A protein surface that mixes exposed hydrocarbon with charged groups poses a double problem: a partner must cover the nonpolar patches while compensating any charge that it strips of water. The target here, a phosphopantetheine-binding protein from Actinomycetes, presented such a surface, largely helical, to a nanobody. All structures and binding effects were model predictions, and experiments might show otherwise.

The target sequence was: MWDDRFEQILRPFLPFLPPQEELTPESDLKDLGLDSLGTVQLLGTLEEDYQVRFRDSALTMDTFRTAGVLWDTVRGMLQSTAS

The starting nanobody was: QVQLVETGGGLVQPGGSLRLSCTASGFTGLFSYMRWVRQAPGKGLEWLSGIILYNGRRTYADSVKGRFTISRDNAKNTLYLQMNSLQPDDTAVYFCAALEFIDDSSGGPSGMRVYWGQGTQVTVSS

Modelled complex:
Amino acid sequence: MWDDRFEQILRPFLPFLPPQEELTPESDLKDLGLDSLGTVQLLGTLEEDYQVRFRDSALTMDTFRTAGVLWDTVRGMLQSTAS
Amino acid sequence: QVQLVETGGGLVQPGGSLRLSCTASGFTGLFSYMRWVRQAPGKGLEWLSGIILYNGRRTYADSVKGRFTISRDNAKNTLYLQMNSLQPDDTAVYFCAALEFIDDSSGGPSGMRVYWGQGTQVTVSS
Repeated sequence: MWDDRFEQILRPFLPFLPPQEELTPESDLKDLGLDSLGTVQLLGTLEEDYQVRFRDSALTMDTFRTAGVLWDTVRGMLQSTAS
Repeated sequence: QVQLVETGGGLVQPGGSLRLSCTASGFTGLFSYMRWVRQAPGKGLEWLSGIILYNGRRTYADSVKGRFTISRDNAKNTLYLQMNSLQPDDTAVYFCAALEFIDDSSGGPSGMRVYWGQGTQVTVSS
């Protein structure tokens, strides 16, 4: 489960997600309105907000397919940098 | 074939400034996102700054915010990193990296491609 910070970052990039509808790990980001330009902005926002670098292996469209996959990717990078 | 080439590294005294350049060749499209990343001796890669090319949005790591400025010259397809107030712990190899979306024949994105330069050495020493 992600915290409010992740959801606050992600929701502005999902114009088709109603404010009252829950975001779940299975939520498909493209179906919720994430496009290529939104993906680029989201990537940059996540790197700055979490102070992480997406590794090359994470720079695929699969990473941005669902909210769950994206969160797992970010969380994994945070755990790698917390030593 | 796409090449990114970094220049502008060198030796500088503490408190000094350098401007790094990253020039792309062999690419006729538009990169979506470009980044500066560094690797200090014995350490992993550290993200420093990024720029989103369609709207010019700039991002910075907290460790360099206020000292480093990313910018781009669209006419020359060149990315810059202005580095001010340099200190010995800024010593590293500095890389630029670029991200391109790859569209399929139906006009939507099918993937991402990442390009890296070979790096330029910056040494801050008295």

Residues were numbered sequentially along each chain, without an antibody scheme. Each variant was made from the template, the best design up to that point.

In comparison to the starting template, the binder carrying Tyr54Phe and Met112Leu showed a large loss of predicted affinity. Tyr54 in CDR2 had rested on target Leu37, and Met112 in CDR3 among target Leu59, Thr60, Met61 and Phe64. Branched leucine may have fitted there less well than flexible methionine, but no reliable complex emerged to show it.

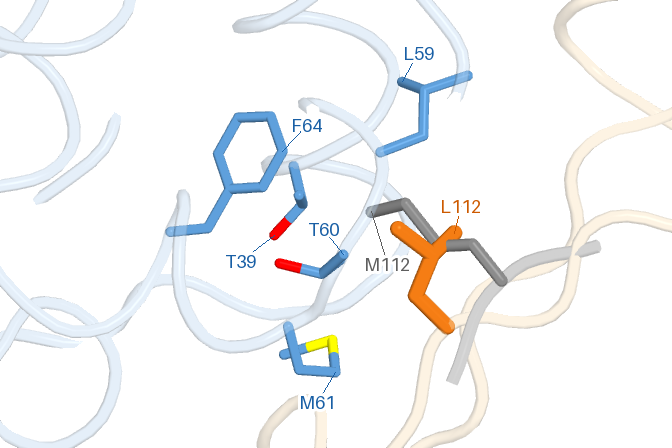
Met112Leu is shown with the old side chain gray, the new one orange, and target residues including Leu59, Met61 and Phe64 blue. In every panel, a dashed line is a polar contact in that particular model; a bond that most other predictions lack is treated as absent in the text.

The computed affinity of the Tyr33Gln and Asn55Gln variant came out far behind the template's. Tyr33 in CDR1 had covered target Leu43 and Gly44 and hydrogen-bonded to Glu47, whereas Asn55 merely grazed target Gln41. The variant could not be placed with confidence, plausibly for want of the aromatic ring.

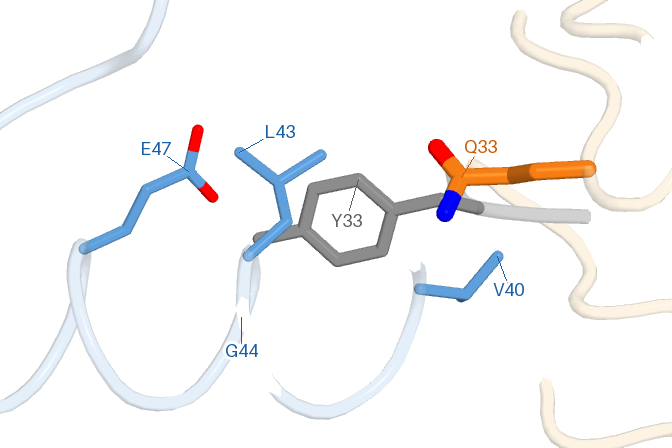
Tyr33Gln is shown beside target Val40, Leu43, Gly44 and Glu47.

Versus the template, Ser32Val with Phe101Leu was predicted to bind better. In CDR3, Leu101 kept the ring's contacts with target Thr39 and Val40 and exchanged Met61 for Ser36. Val32 made no consistent contact, but its neighbors Phe31 and Tyr33 now reached target Val40, suggesting that the smaller leucine let CDR1 settle closer. Both replacements entered the template.

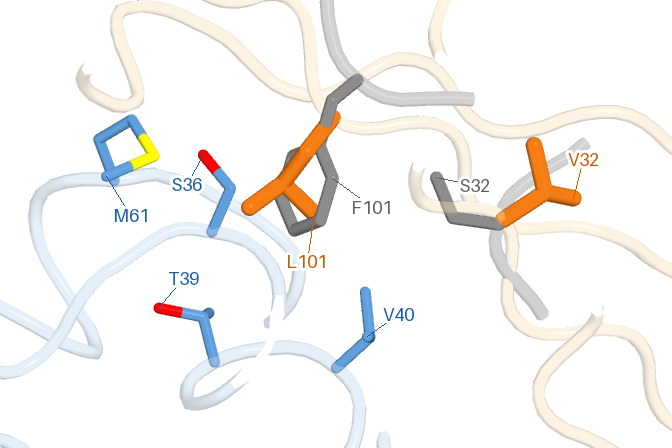
Phe101Leu and Ser32Val appear with target Ser36, Thr39, Val40 and Met61.

Met112Leu and Val114Ser were evaluated next, and the modelled binder was looser than the template. Leu112 fell short of target Phe64, while Ser114 traded nonpolar contact with target Leu59 for a hydrogen bond to Asp56. Binder Phe31 also lost its contacts. A polar bond competing with water probably could not repay so much packing.

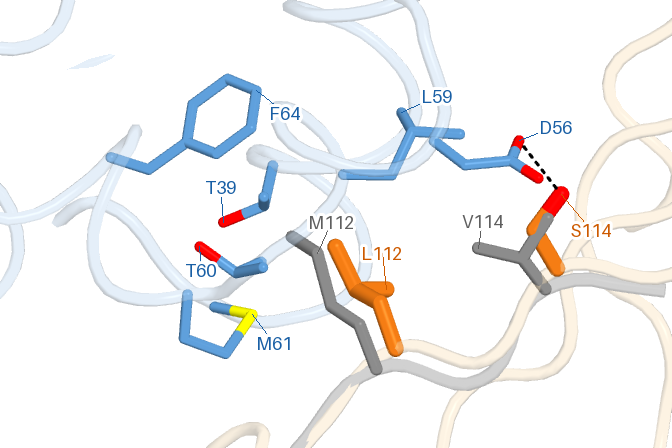
Met112Leu and Val114Ser appear near target Asp56, Leu59, Met61 and Phe64.

Judged against the template, Tyr54Phe with Arg57Gln conferred diminished predicted binding. The new phenylalanine still lay against target Leu37. Arg57, however, had pressed on and hydrogen-bonded to target Thr45, which the shorter glutamine only brushed, making this the likelier cost.

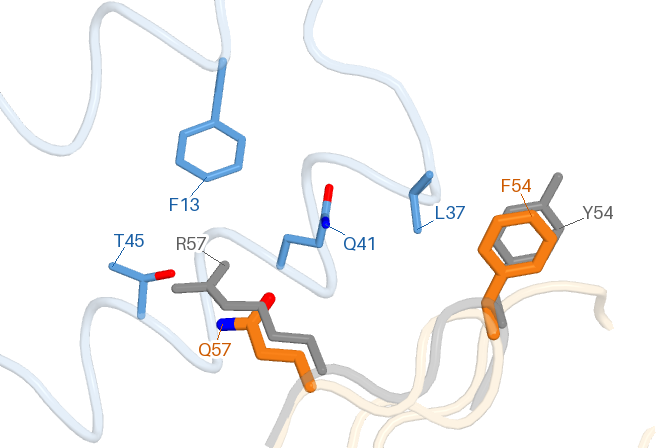
Arg57Gln and Tyr54Phe are drawn with target Leu37, Gln41 and Thr45.

The modelled interaction of the Arg35Glu and Leu101Thr variant lost much strength against the template, and no dependable arrangement was found. Arg35 had formed a salt bridge with target Glu47 and a hydrogen bond to the backbone of target Phe54. Charge reversal presumably set two carboxylates against each other, while threonine offered target Val40 less hydrocarbon.

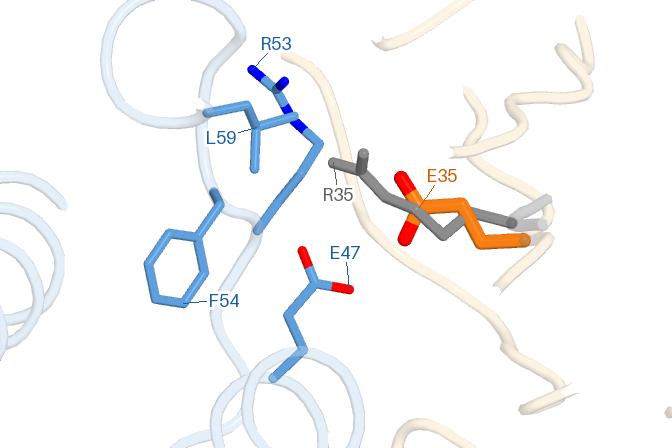
Arg35Glu, laid onto the earlier design's pose, is shown with target Glu47, Arg53 and Phe54.

Compared with the template, the binder carrying Tyr33Pro and Asp103Asn showed a steep fall in predicted affinity. Its position on the target was uncertain. Proline could reproduce neither the tyrosine's broad packing nor its bond to target Glu47, and may have distorted the backbone. Asparagine could in principle have kept Asp103's hydrogen bond to target Ser36.

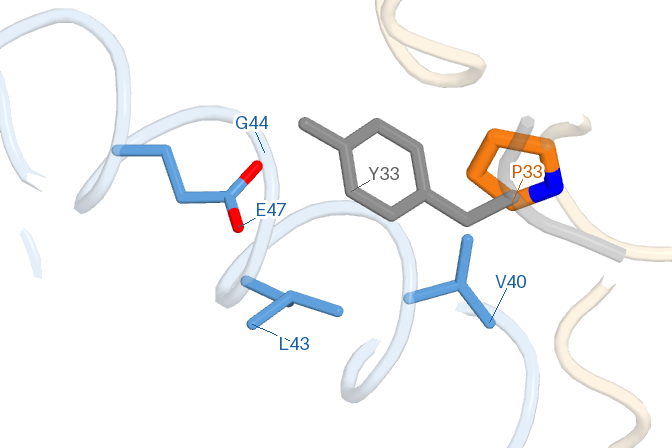
Tyr33Pro is drawn against target Val40, Leu43, Gly44 and Glu47.

Set against the template, the Phe31His and Tyr33Phe variant came out behind in computed affinity. His31 retained target Ser36 and Leu37 but released Val40. Phe33 still covered target Val40, Leu43 and Gly44 but had no hydroxyl for Glu47, and binder Trp47 lost its bond to that glutamate too. The hydroxyl may therefore have helped organize a wider polar network.

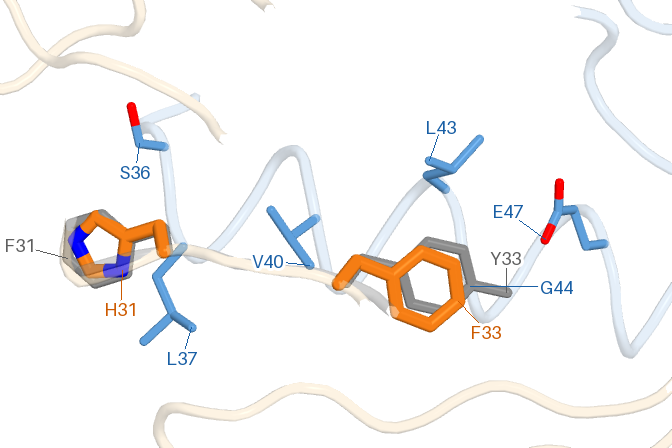
Tyr33Phe and Phe31His appear with target Leu37, Val40, Leu43 and Glu47.

Versus the template, Phe31Ile with Pro109Glu was expected to bind worse. Ile31 held none of the ring's contacts with target Ser36, Leu37 and Val40. Glu109 gave up proline's packing against target Asp35, Ser36 and Met61 for a salt bridge to Lys30, apparently too little compensation.

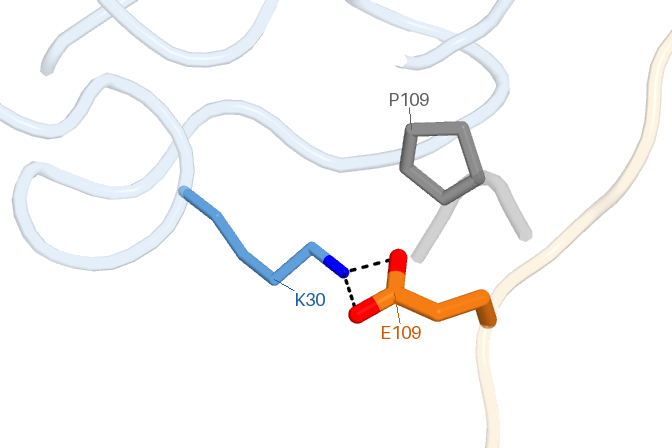
Pro109Glu is shown with target Lys30, the old binder laid onto the new pose.

When Tyr33Thr and Tyr54Arg were evaluated, the predicted binder was far looser than the template, with no trustworthy geometry. Threonine was probably too short to bridge target Val40 and Glu47 as tyrosine had, and arginine brought a charge to where a ring had met the target's nonpolar Leu37.

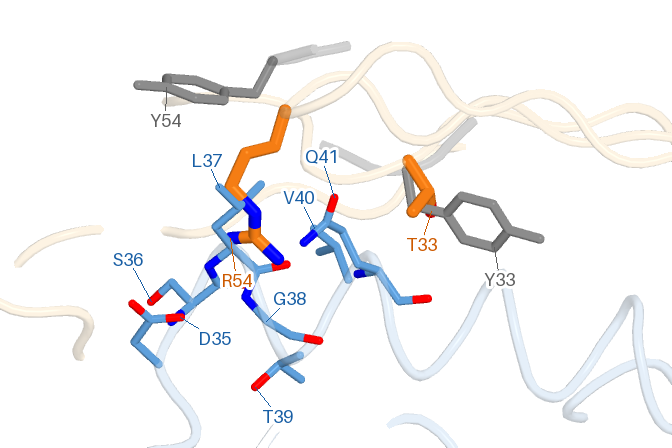
Tyr33Thr and Tyr54Arg, laid onto the earlier design's pose, appear with target Asp35 through Gln41.

Judged against the template, Phe31Ile with Met112Leu conferred greatly diminished binding in the model. Isoleucine again failed to engage, and leucine again missed target Phe64. Although both replacements preserved hydrophobicity, each opened a gap in the packing, suggesting that shape and reach mattered too.

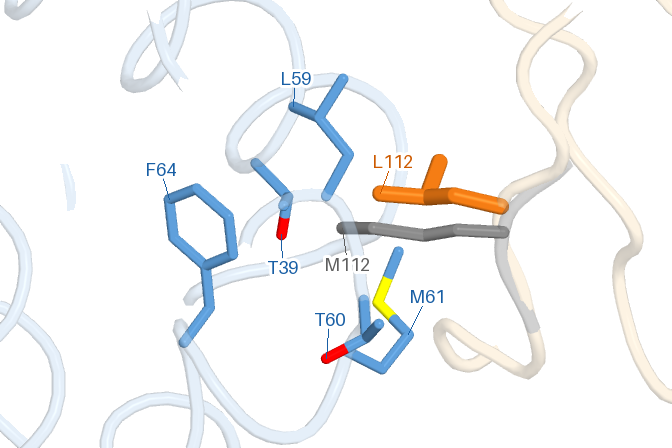
Met112Leu is drawn among target Leu59, Thr60, Met61 and Phe64.

The computed interaction of the Phe31Leu and Asn55Tyr variant lost strength against the template. Leu31 touched target Ser36 and Leu37 but no longer Val40. Tyr55 lay against target Leu37 and Gln41, forfeiting the hydrogen bond that Asn55 made to Gln41 in this template. Either loss could have outweighed the added surface.

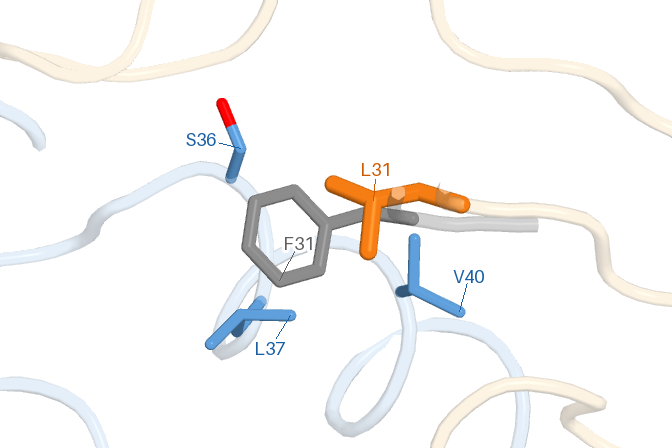
Phe31Leu is shown beside target Ser36, Leu37 and Val40.

In comparison to the template, the binder carrying Tyr54Trp and Leu99Tyr showed a large loss of expected affinity. Tyr54 had contacted target Leu37, and Leu99 target Leu59. The larger rings may have crowded the interface, though without a credible complex this remained conjecture.

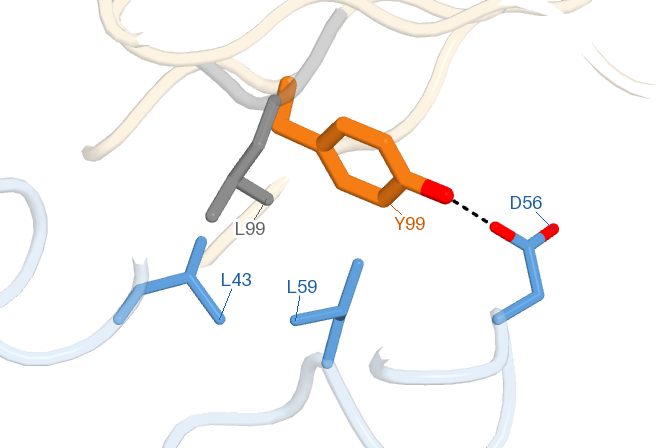
Leu99Tyr appears with target Leu43, Asp56 and Leu59.

The predicted affinity of the Ile52Gln and Asp103Ser variant came out far behind the template's. Gln52 preserved contact with target Val40 and Gln41 and added a hydrogen bond to the Val40 backbone, while Ser103 still bonded to target Ser36. These contacts hardly explained the decline. Burying an amide may have been costly, as may the loss of binder Phe31's contact with Val40 and binder Tyr60's backbone bond to target Glu48.

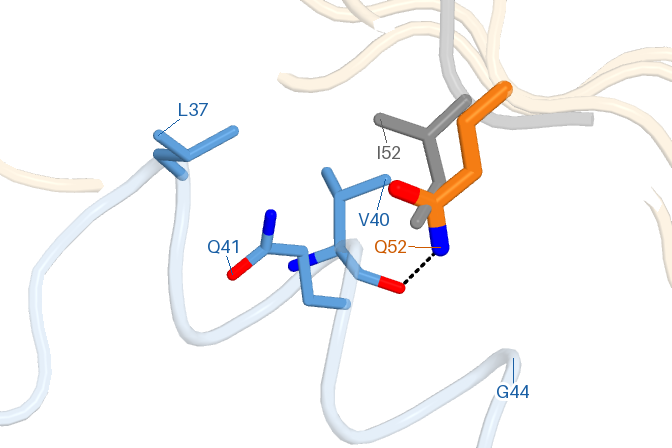
Ile52Gln is drawn with target Leu37, Val40, Gln41 and Gly44.

Versus the template, Tyr54Phe with Thr59Leu was computed to bind better. The new leucine in CDR2 kept threonine's contact with target Glu48 and extended to Gly44, where the absence of a side chain left room on the helix. The phenylalanine met target Gln41 as well as Leu37. Binder Phe31 disengaged, while Val32 reached target Val40. Broader CDR2 packing plausibly supplied the gain, and both replacements entered the template.

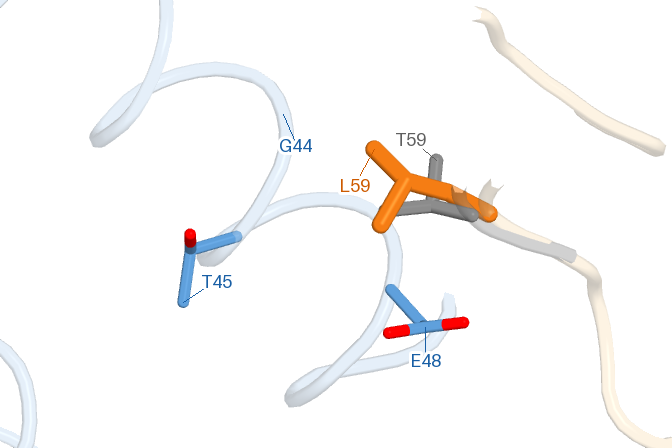
Thr59Leu is shown against target Gly44, Thr45 and Glu48.

Leu59Thr and Met112Leu were evaluated together, and the modelled binder was far looser than the template. Restoring threonine uncovered target Gly44, Leu112 once more lacked target Phe64, and binder Leu101 slipped off target Val40. The losses probably added together, though their shares could not be separated.

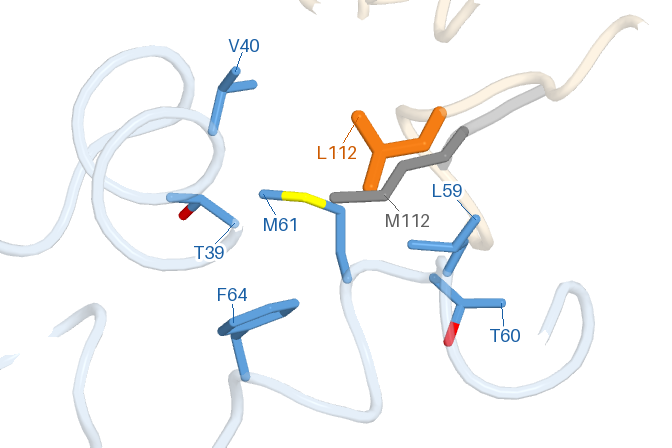
Met112Leu appears near target Val40, Leu59, Met61 and Phe64.

The best design thus carried Ser32Val, Tyr54Phe, Thr59Leu and Phe101Leu, and was predicted to bind far better than the start, through a confidently modelled interface.

Its sequence was: QVQLVETGGGLVQPGGSLRLSCTASGFTGLFVYMRWVRQAPGKGLEWLSGIILFNGRRLYADSVKGRFTISRDNAKNTLYLQMNSLQPDDTAVYFCAALELIDDSSGGPSGMRVYWGQGTQVTVSS

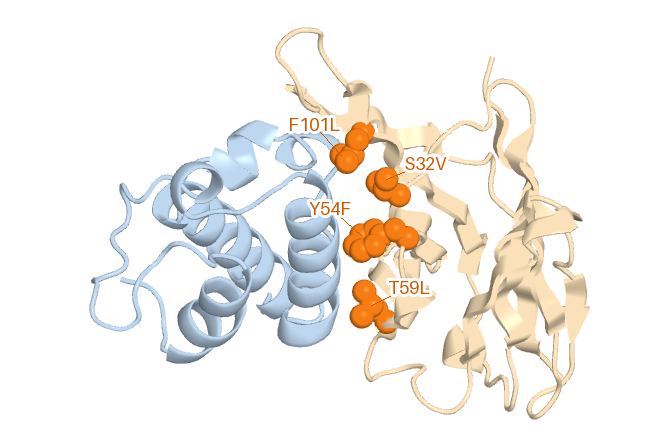
The whole final complex is shown with the target pale blue, the binder pale orange and the side chains changed from the start as orange spheres.

Because replacements came in pairs, the preferences of single positions remained inferences. The predictions favored a binder that surrounded target Glu47 with the hydroxyl of Tyr33, the positive charge of Arg35 and the indole of Trp47, while Asn55 and Arg57 hydrogen-bonded to target Gln41 and Thr45. Around this polar center they favored fitted nonpolar side chains on the binder: methionine at 112 to reach target Phe64, leucine at 59 over target Gly44, valine at 32 and leucine at 101 beside target Val40, phenylalanine at 54 on target Leu37, and isoleucine at 52. Retaining binder Phe31 was also favored, although its contacts did not persist in the best design. The predictions weighed against disturbing the partners of Glu47, exchanging methionine for leucine at 112, enlarging positions 54 and 99 together, and surrendering nonpolar packing for a new hydrogen bond or salt bridge.